Substitutions in a minibinder directed at a Paenibacillus N-acetyltransferase

The binder covers a surface of a Paenibacillus N-acetyltransferase formed by a helix, adjoining strands and their loops, where exposed hydrophobic side chains lie among charged ones. The binder has 75 residues, and its substitutions were chosen by a script. All structures and binding effects are computed from modeled interfaces, and none is measured.

Target sequence: MFEIRMITPEDTESYWDLRLNALKNNPEAFSANYEDQISRSLDSVRARILTINDHFIMGAFNNEIVIGMIGFVREPDKKLSHKGNIWGTYVLPEFRGQGIGHKLLDKVLLRAKKIEGISQINLGVITFNEAAKKMYESHGFISYGLEKNSMIHNEKYFDEELMAYHF

Starting binder sequence: SETLKDFYLAVKLNTDDQRFVAIAIKAFLEDYEKEMGIKGTEKIYDELMSYVRKGNYKKVNKILEKLIKEVEAKQ

Backbone model:
């Protein structure tokens, strides 16, 4: 049985293990680079974990170990502050197919809907990740565009589906 | 659960990400407003972000440290 709750600074080591796993094993799904991130100090990582309305990370926990995550960040600029973004969506491969991603997204959306002044949530998903796209669609996200060549990795280009949830 | 000092550390240790720094400064100032019982830190935010964009974290840190001391003096 797993628990869905916010990742806090107390979860730093487990969170970082998951994040580095994602960057190492699915580098084409994330813009951050494994080699750049592996050298970060745990103090820096801990300081980066905020648990505020405008910035939080929802975690899926199995026996206190973070096995999945979805990050949320509100646009900080005043003219853009009606928008939030989802980032870092990942579930360890051995825990997929159990609805963990859906439960994470439910909690993120529930929390984000309570934020005064937010009216939409944006995200990008690599086009070949059909499971993630279907999950987002089933929660009310609608595709609004395609960014061709959004990312390059190992001399290959990857396209990104741009999706939004409107309140 | 975060304090002014936590948000200050978020800024200080993550200067390589200006977007994240903006979020941390905004959170800092919201908490500062709450602690001091005031509103209207938008000018302070704009000043801080001007230094962030210039890479002048010496001034950013000095301003944030001053605001922390103001809160501590009120207590």
């Amino acid at each position: 049985m797993f628990e869905i709750r916010m990742i806090t600074p107390e979860d730093t080591e487990s969170y970082w293990d998951l994040r580095l796993n994602a960057l190492k094993n699915n580098p084409e799904a994330f813009s951050a680079n494994y080699e750049d991130q592996i050298s970060r100090s745990l103090d820096s990582v801990r300081a980066r974990i905020l648990t505020i309305n405008d910035h939080f990370i929802m975690g899926a926990f199995n026996n206190e170990i973070v096995i999945g995550m979805i990050g949320f960040v509100r646009e900080p600029d005043k003219k853009l502050s009606h928008k939030g973004n989802i980032w870092g969506t990942y579930v360890l491969p051995e825990f997929r197919g159990q609805g963990i991603g859906h439960k994470l997204l439910d909690k993120v959306l529930l929390r984000a809907k309570k934020i005064e002044g937010i009216s939409q949530i944006n995200l990008g998903v690599i086009t070949f990740n059909e499971a993630a796209k279907k999950m987002y669609e089933s929660h009310g996200f609608i595709s609004y565009g395609l960014e061709k060549n959004s990312m390059i990795h190992n001399e290959k280009y990857f396209d990104e589906e741009l999706m939004a949830y409107h309140f | 659960s975060e304090t002014l000092k936590d948000f200050y550390l978020a800024v200080k240790l993550n200067t390589d990400d200006q977007r994240f720094v903006a979020i941390a400064i905004k959170a800092f100032l919201e908490d500062y407003e709450k602690e001091m019982g005031i509103k209207g830190t938008e000018k302070i935010y704009d000043e801080l972000m001007s230094y962030v964009r210039k890479g002048n974290y010496k001034k950013v840190n000095k301003i944030l440290e001053k605001l922390i001391k103001e809160v501590e003096a009120k207590q």

Each candidate is built from and compared with the current lead, initially the starting binder. Substitutions are always in the binder and carry forward only when a candidate becomes the lead.

1. E30K reverses the charge of a helix 2 glutamate lying near target D54. The variant's predicted grip on the target is tighter than before, and it becomes the current lead. K30 has no stable partner here, but binder K26 gains a hydrogen bond to the backbone of target P76. Relief of repulsion between two acidic residues is the likely benefit.

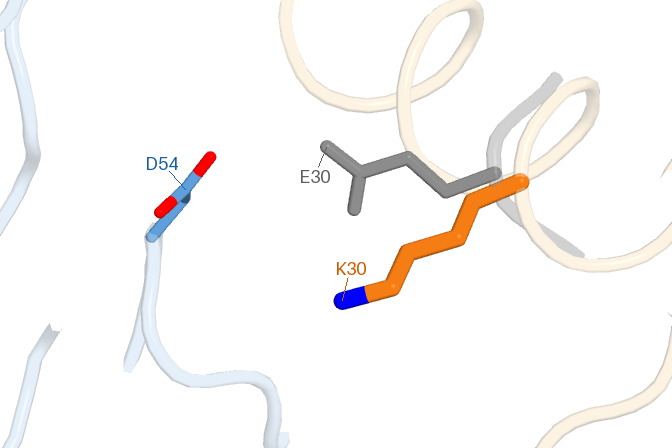
E30K beside target D54, with the old side chain in gray, the new one in orange and the target in blue. The close-ups each come from a single predicted structure, whose polar contacts are dashed; some don't hold up in repeat predictions, and the text doesn't count them.

2. A24V enlarges a helix 2 alanine that has no persistent target contact. Its computed effect on binding is strongly unfavorable. V24 reaches target L50 and binder A10 meets target A47, so the contacts do not explain the loss. The branched side chain may crowd its neighbors in this lead.

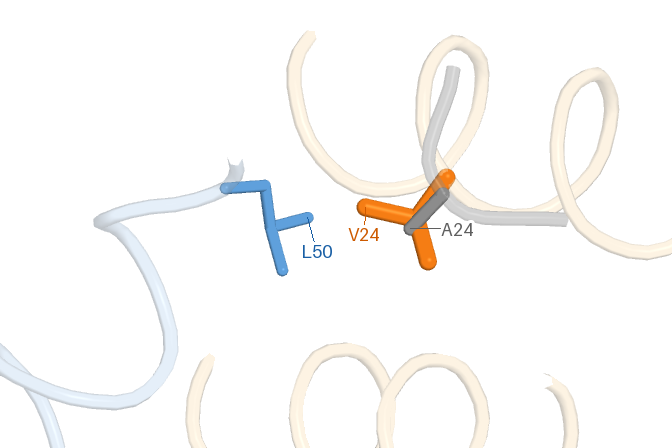
A24V with target L50.

3. N14L replaces a loop asparagine that hydrogen-bonds to target R40 and S44 and rests against R48, while R19Q replaces a helix 2 arginine paired with target E75. The expected effect on affinity is severely detrimental. No reliable binding arrangement emerges. Leucine cannot form side-chain hydrogen bonds and glutamine cannot form a salt bridge, so either could be responsible.

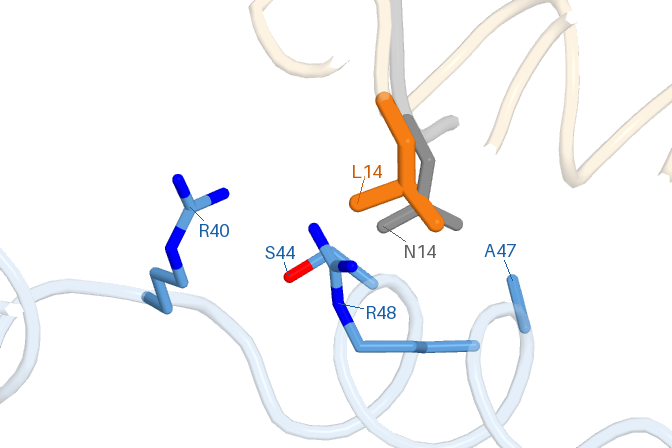
N14L with target R40, S44, A47 and R48.

4. F7L shrinks a helix 1 side chain lying against target L50 and I52, and D17I replaces a loop aspartate salt-bridged to target R48. As modeled, the pair appears to impair binding greatly. The binder's placement becomes uncertain, plausibly through reduced hydrophobic coverage, the lost charge pair, or both.

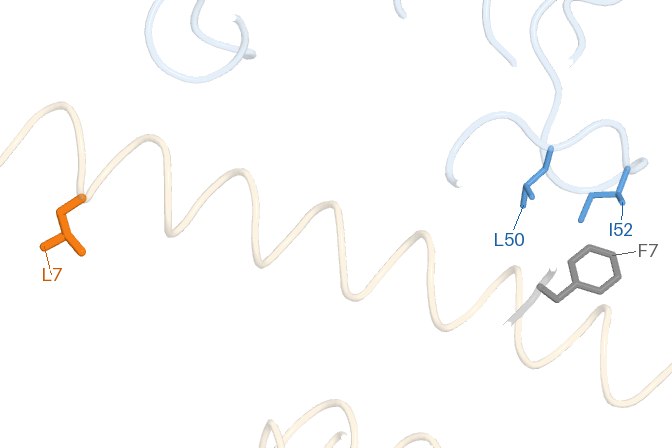
F7L superimposed on the lead's pose, with target L50 and I52.

5. A10L enlarges a helix 1 alanine that grazes target A47 and L50, and I23T replaces a helix 2 isoleucine seated against target H55, V73 and P76. Together they sharply decrease predicted affinity. The binder cannot be placed with confidence. Leucine may be too large for its space, or threonine too polar for its patch.

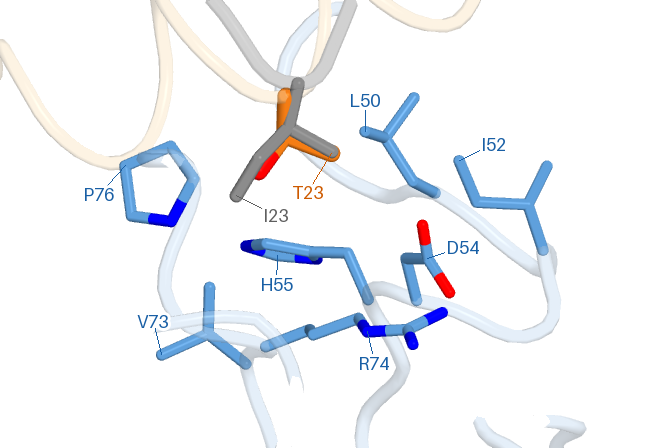
I23T with the surrounding target residues, including H55, V73 and P76.

6. E2P replaces a helix 1 glutamate with no lasting contact in the lead, and K26E replaces the helix 2 lysine that touches target P76 and bonds to its backbone. The modeled grip is about as tight as before, and the lead stands. P2 meets target I52, while E26 still touches P76 without the hydrogen bond. The changes may offset each other, or both may matter little.

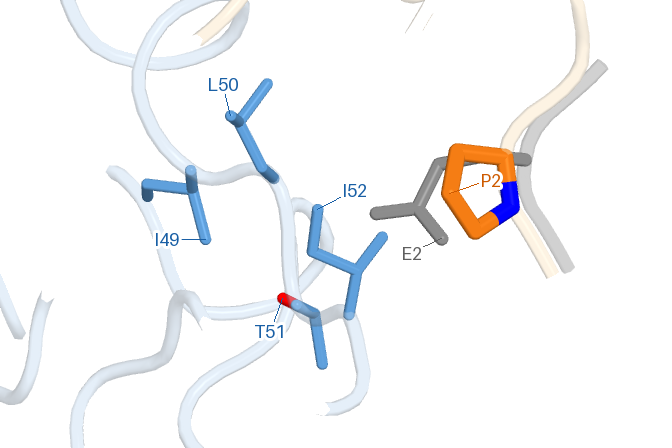
E2P with target I49, L50, T51 and I52.

7. F7D puts aspartate in place of the ring covering target L50 and I52. The predicted effect on binding is highly unfavorable. No dependable complex results. A short, charged side chain is a poor partner for these aliphatic residues, and this single substitution suggests that F7 is a hydrophobic anchor.

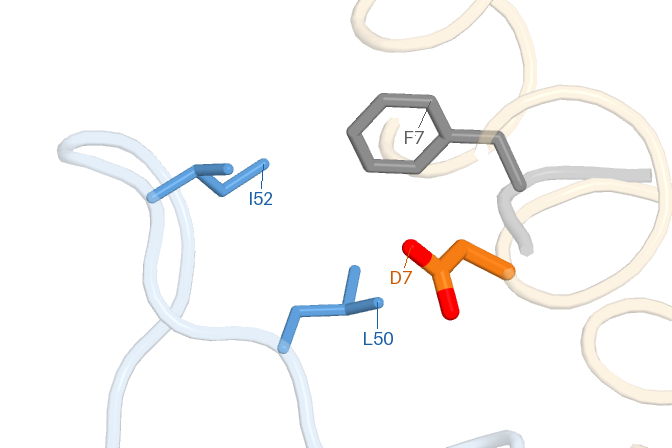
F7D overlaid on the lead's pose, with target L50 and I52.

8. F20I removes a helix 2 ring lying against target R48, L50 and H55, and E42Q neutralizes a helix 3 glutamate paired with target K78. The computed effect on affinity is very detrimental. The binding geometry is left unresolved. Losing the broad aromatic face, the salt bridge, or both could account for this.

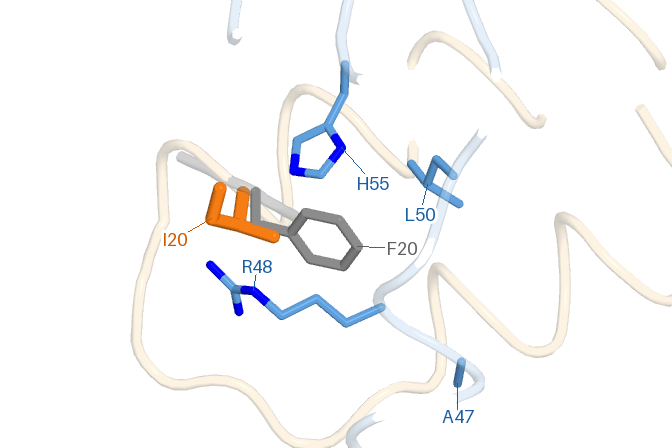
F20I superimposed on the lead's pose, with target A47, R48, L50 and H55.

9. D6R replaces a helix 1 aspartate with no regular target partner, and R19Y replaces the arginine salt-bridged to target E75. In the model, the pair appears to enhance binding, and this candidate becomes the current lead. R6 hydrogen-bonds to the target L50 backbone, while Y19 lies across target V73, E75 and P76 and hydrogen-bonds to E75. Binder A10 and Y45 engage target A47 and D77, respectively, although binder F20 leaves target H55 and binder K26 loses its hydrogen bond. Arginine's reach and tyrosine's combination of ring and hydroxyl may both contribute.

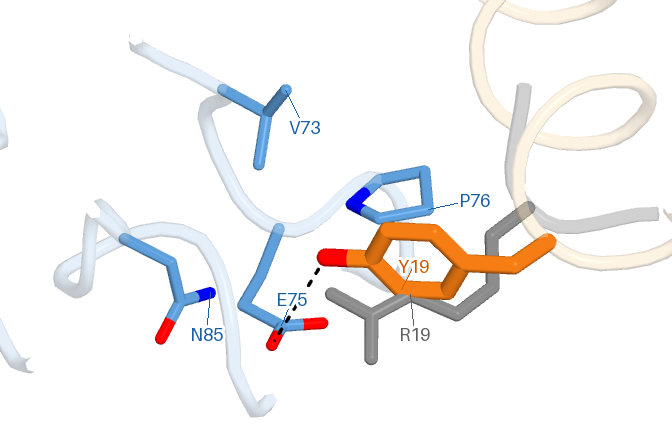
R19Y with target V73, E75, P76 and N85.

10. R6K exchanges the arginine bonded to the target L50 backbone for lysine. The change leaves predicted affinity essentially unaltered, and R6 is retained. K6 makes the same bond, and binder K26 regains its bond to target P76. Either long, positively charged donor seems to serve.

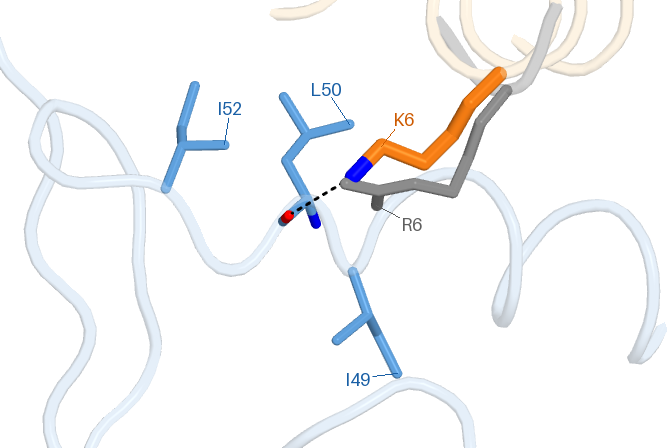
R6K with target I49, L50 and I52.

11. I23V shortens the isoleucine against target H55, V73 and P76, and A24V enlarges the adjacent alanine, which lacks a stable contact. The predicted grip is tighter, making this the current lead. V23 keeps the same partners and V24 reaches target L50, though binder N14 loses its bond to the target S44 backbone. Given candidate 2, the smaller residue at 23 may make room for V24, although positions 6 and 19 have also changed since then.

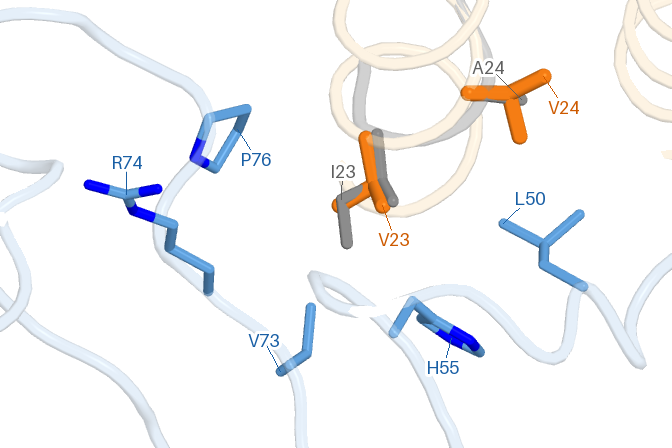
I23V and A24V with target L50, H55, V73, R74 and P76.

12. R6S shortens the side chain bonded to the target L50 backbone, and V23I restores isoleucine against target H55, V73 and P76. The modeled effect on binding is markedly unfavorable. S6 has no consistent contact, and while I23 keeps those partners, binder V24 loses target L50. This fits a conflict between I23 and V24, as in candidate 2, but the loss of R6 may also matter.

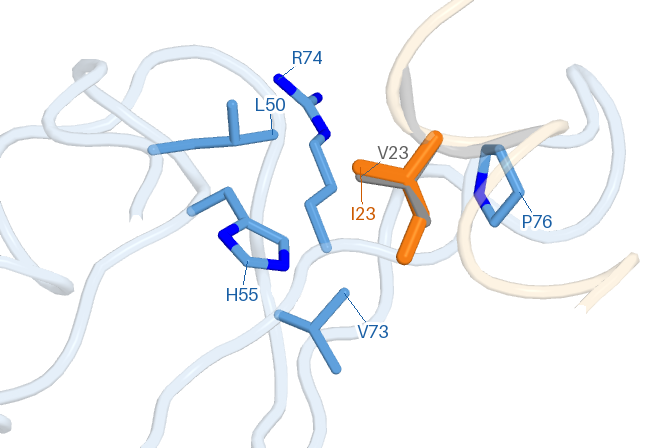
V23I with target L50, H55, V73, R74 and P76.

13. R6W replaces the arginine bonded to target L50, and L13Y replaces a helix 1 leucine that touches target D43 and S44 and bonds to S44 through its own backbone. The expected effect on affinity is strongly detrimental. W6 meets target R46 instead, and Y13 lies against S44 and A47. Despite added contacts at binder Y19 and F20, binder A10 leaves target A47, N14 loses a bond to target S44, and D16 loses its salt bridge to target R40. One or both bulky rings may displace helix 1 and the following loop.

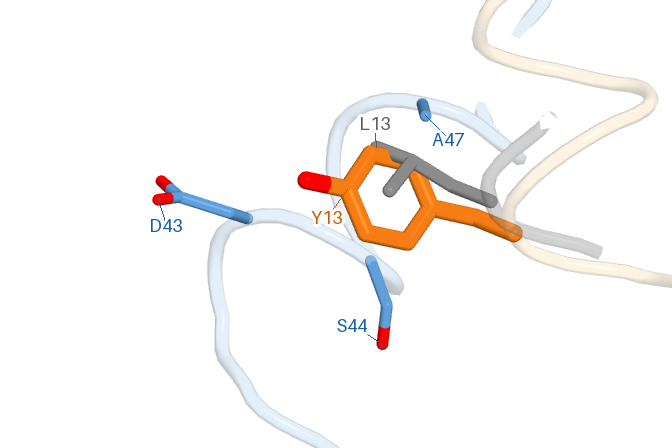
L13Y with target D43, S44 and A47.

14. A22H enlarges a helix 2 alanine against target P76, and E42A truncates the glutamate touching target K78. The modeled pair appears to impair binding. H22 touches target P76 and D77, but A42 loses contact, binder Y19 no longer rests on target E75, and binder K30 loses a salt bridge it makes with target D54 in the lead. These losses may outweigh what histidine adds.

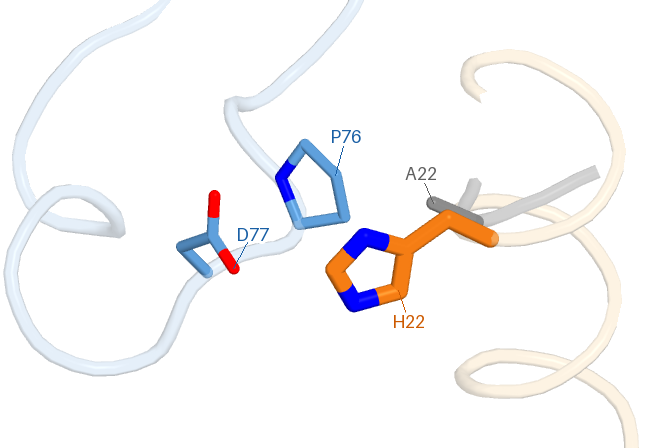
A22H with target P76 and D77.

15. L13P replaces the leucine against target D43 and S44, and D17A removes the carboxylate paired with target R48. The changes greatly decrease predicted affinity. No credible placement is found. Proline could distort the end of helix 1 and alanine cannot pair with arginine, but their effects are not separated.

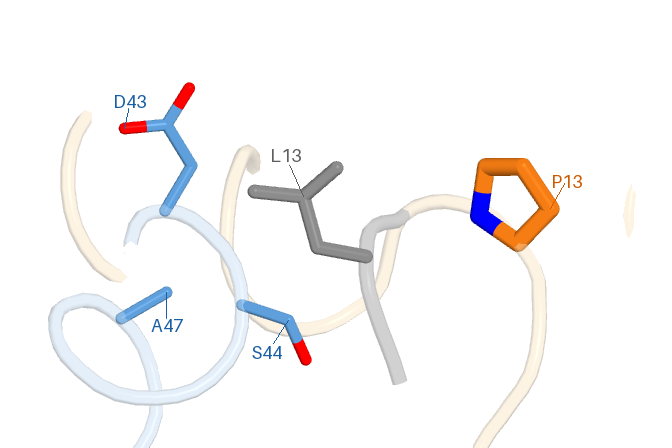
L13P overlaid on the lead's pose, with target D43, S44 and A47.

16. Y45L replaces a helix 3 tyrosine that rests on target P76 and hydrogen-bonds to D77. The computed grip is much looser than before. L45 makes no sustained contact. Some contacts form elsewhere, but binder R6 and N14 lose bonds to target L50 and R48, respectively, and binder V23 leaves target H55. Tyrosine's reach and hydroxyl probably help seat the whole binder.

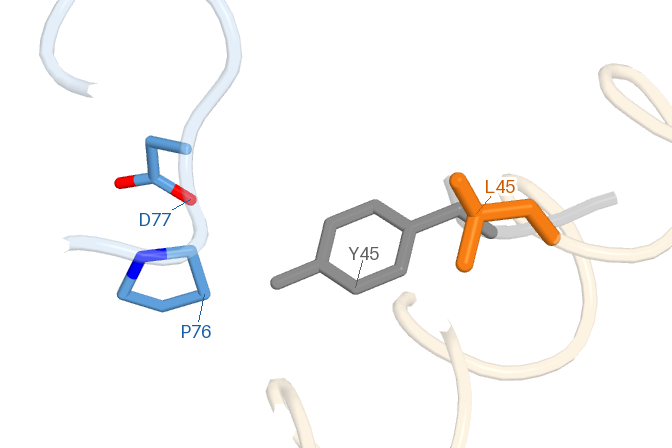
Y45L with target P76 and D77.

17. A10M lengthens the alanine against target A47, and F20Y adds a hydroxyl to the ring against target R48 and L50. The predicted effect on binding is severely unfavorable. The binder has no well-defined position. Crowding at position 10 would agree with candidate 5, although burying the hydroxyl could also be costly.

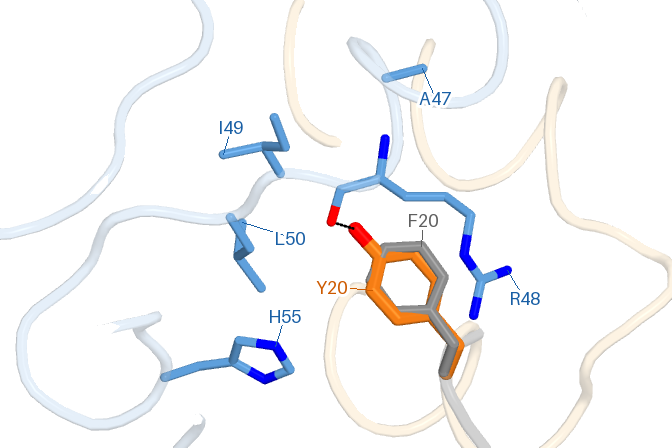
F20Y with target A47, R48, I49, L50 and H55.

18. L13G removes the side chain that touches target D43 and S44. The expected effect on affinity is highly detrimental. G13 keeps neither those contacts nor the backbone hydrogen bond, binder N14 loses its bond to target S44, and binder E42 leaves target K78. Leucine probably both covers the target helix and steadies the adjoining binder loop.

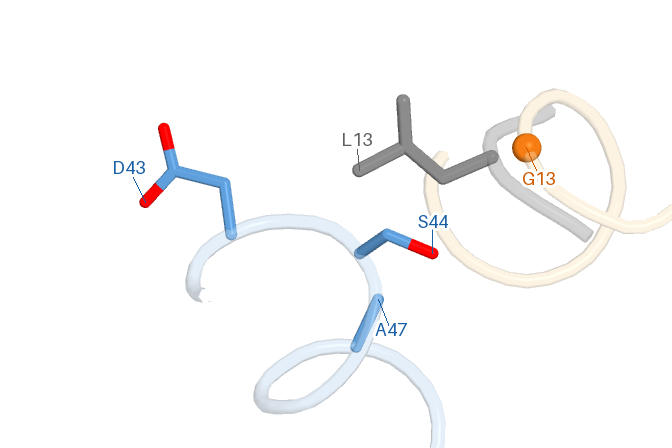
L13G with target D43, S44 and A47.

The best design overall is candidate 11, which carries D6R, R19Y, I23V, A24V and E30K. It is predicted to bind far better than the starting binder, and its interface is modeled with confidence.

Final binder sequence: SETLKRFYLAVKLNTDDQYFVAVVIKAFLKDYEKEMGIKGTEKIYDELMSYVRKGNYKKVNKILEKLIKEVEAKQ

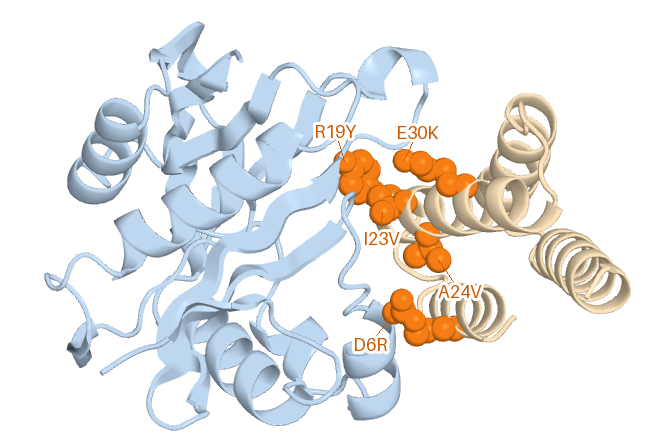
The final complex, with the target in pale blue, the binder in pale orange and side chains that differ from the start as orange spheres.

The predictions favor a hydrophobic center, with binder F7, F20 and V24 around target L50 and binder V23 against target H55, V73 and P76. Along the target helix, they favor leucine at binder position 13 and probably a small residue at 10, followed by a polar loop whose N14, D16 and D17 engage target R40, S44 and R48. Tyrosines at 19 and 45 suit the target's E75 to D77 loop, arginine or lysine at 6 reaches the target L50 backbone, and lysine is preferred to glutamate at 30, near target D54.

Single substitutions support F7, L13, K30 and Y45 most directly, while the other preferences rest largely on paired changes or contacts alone. The predictions argue against aspartate at 7, glycine at 13 and leucine at 45 and, less certainly, against bulk at 10, nonpolar replacements in the binder loop, and I23 combined with V24.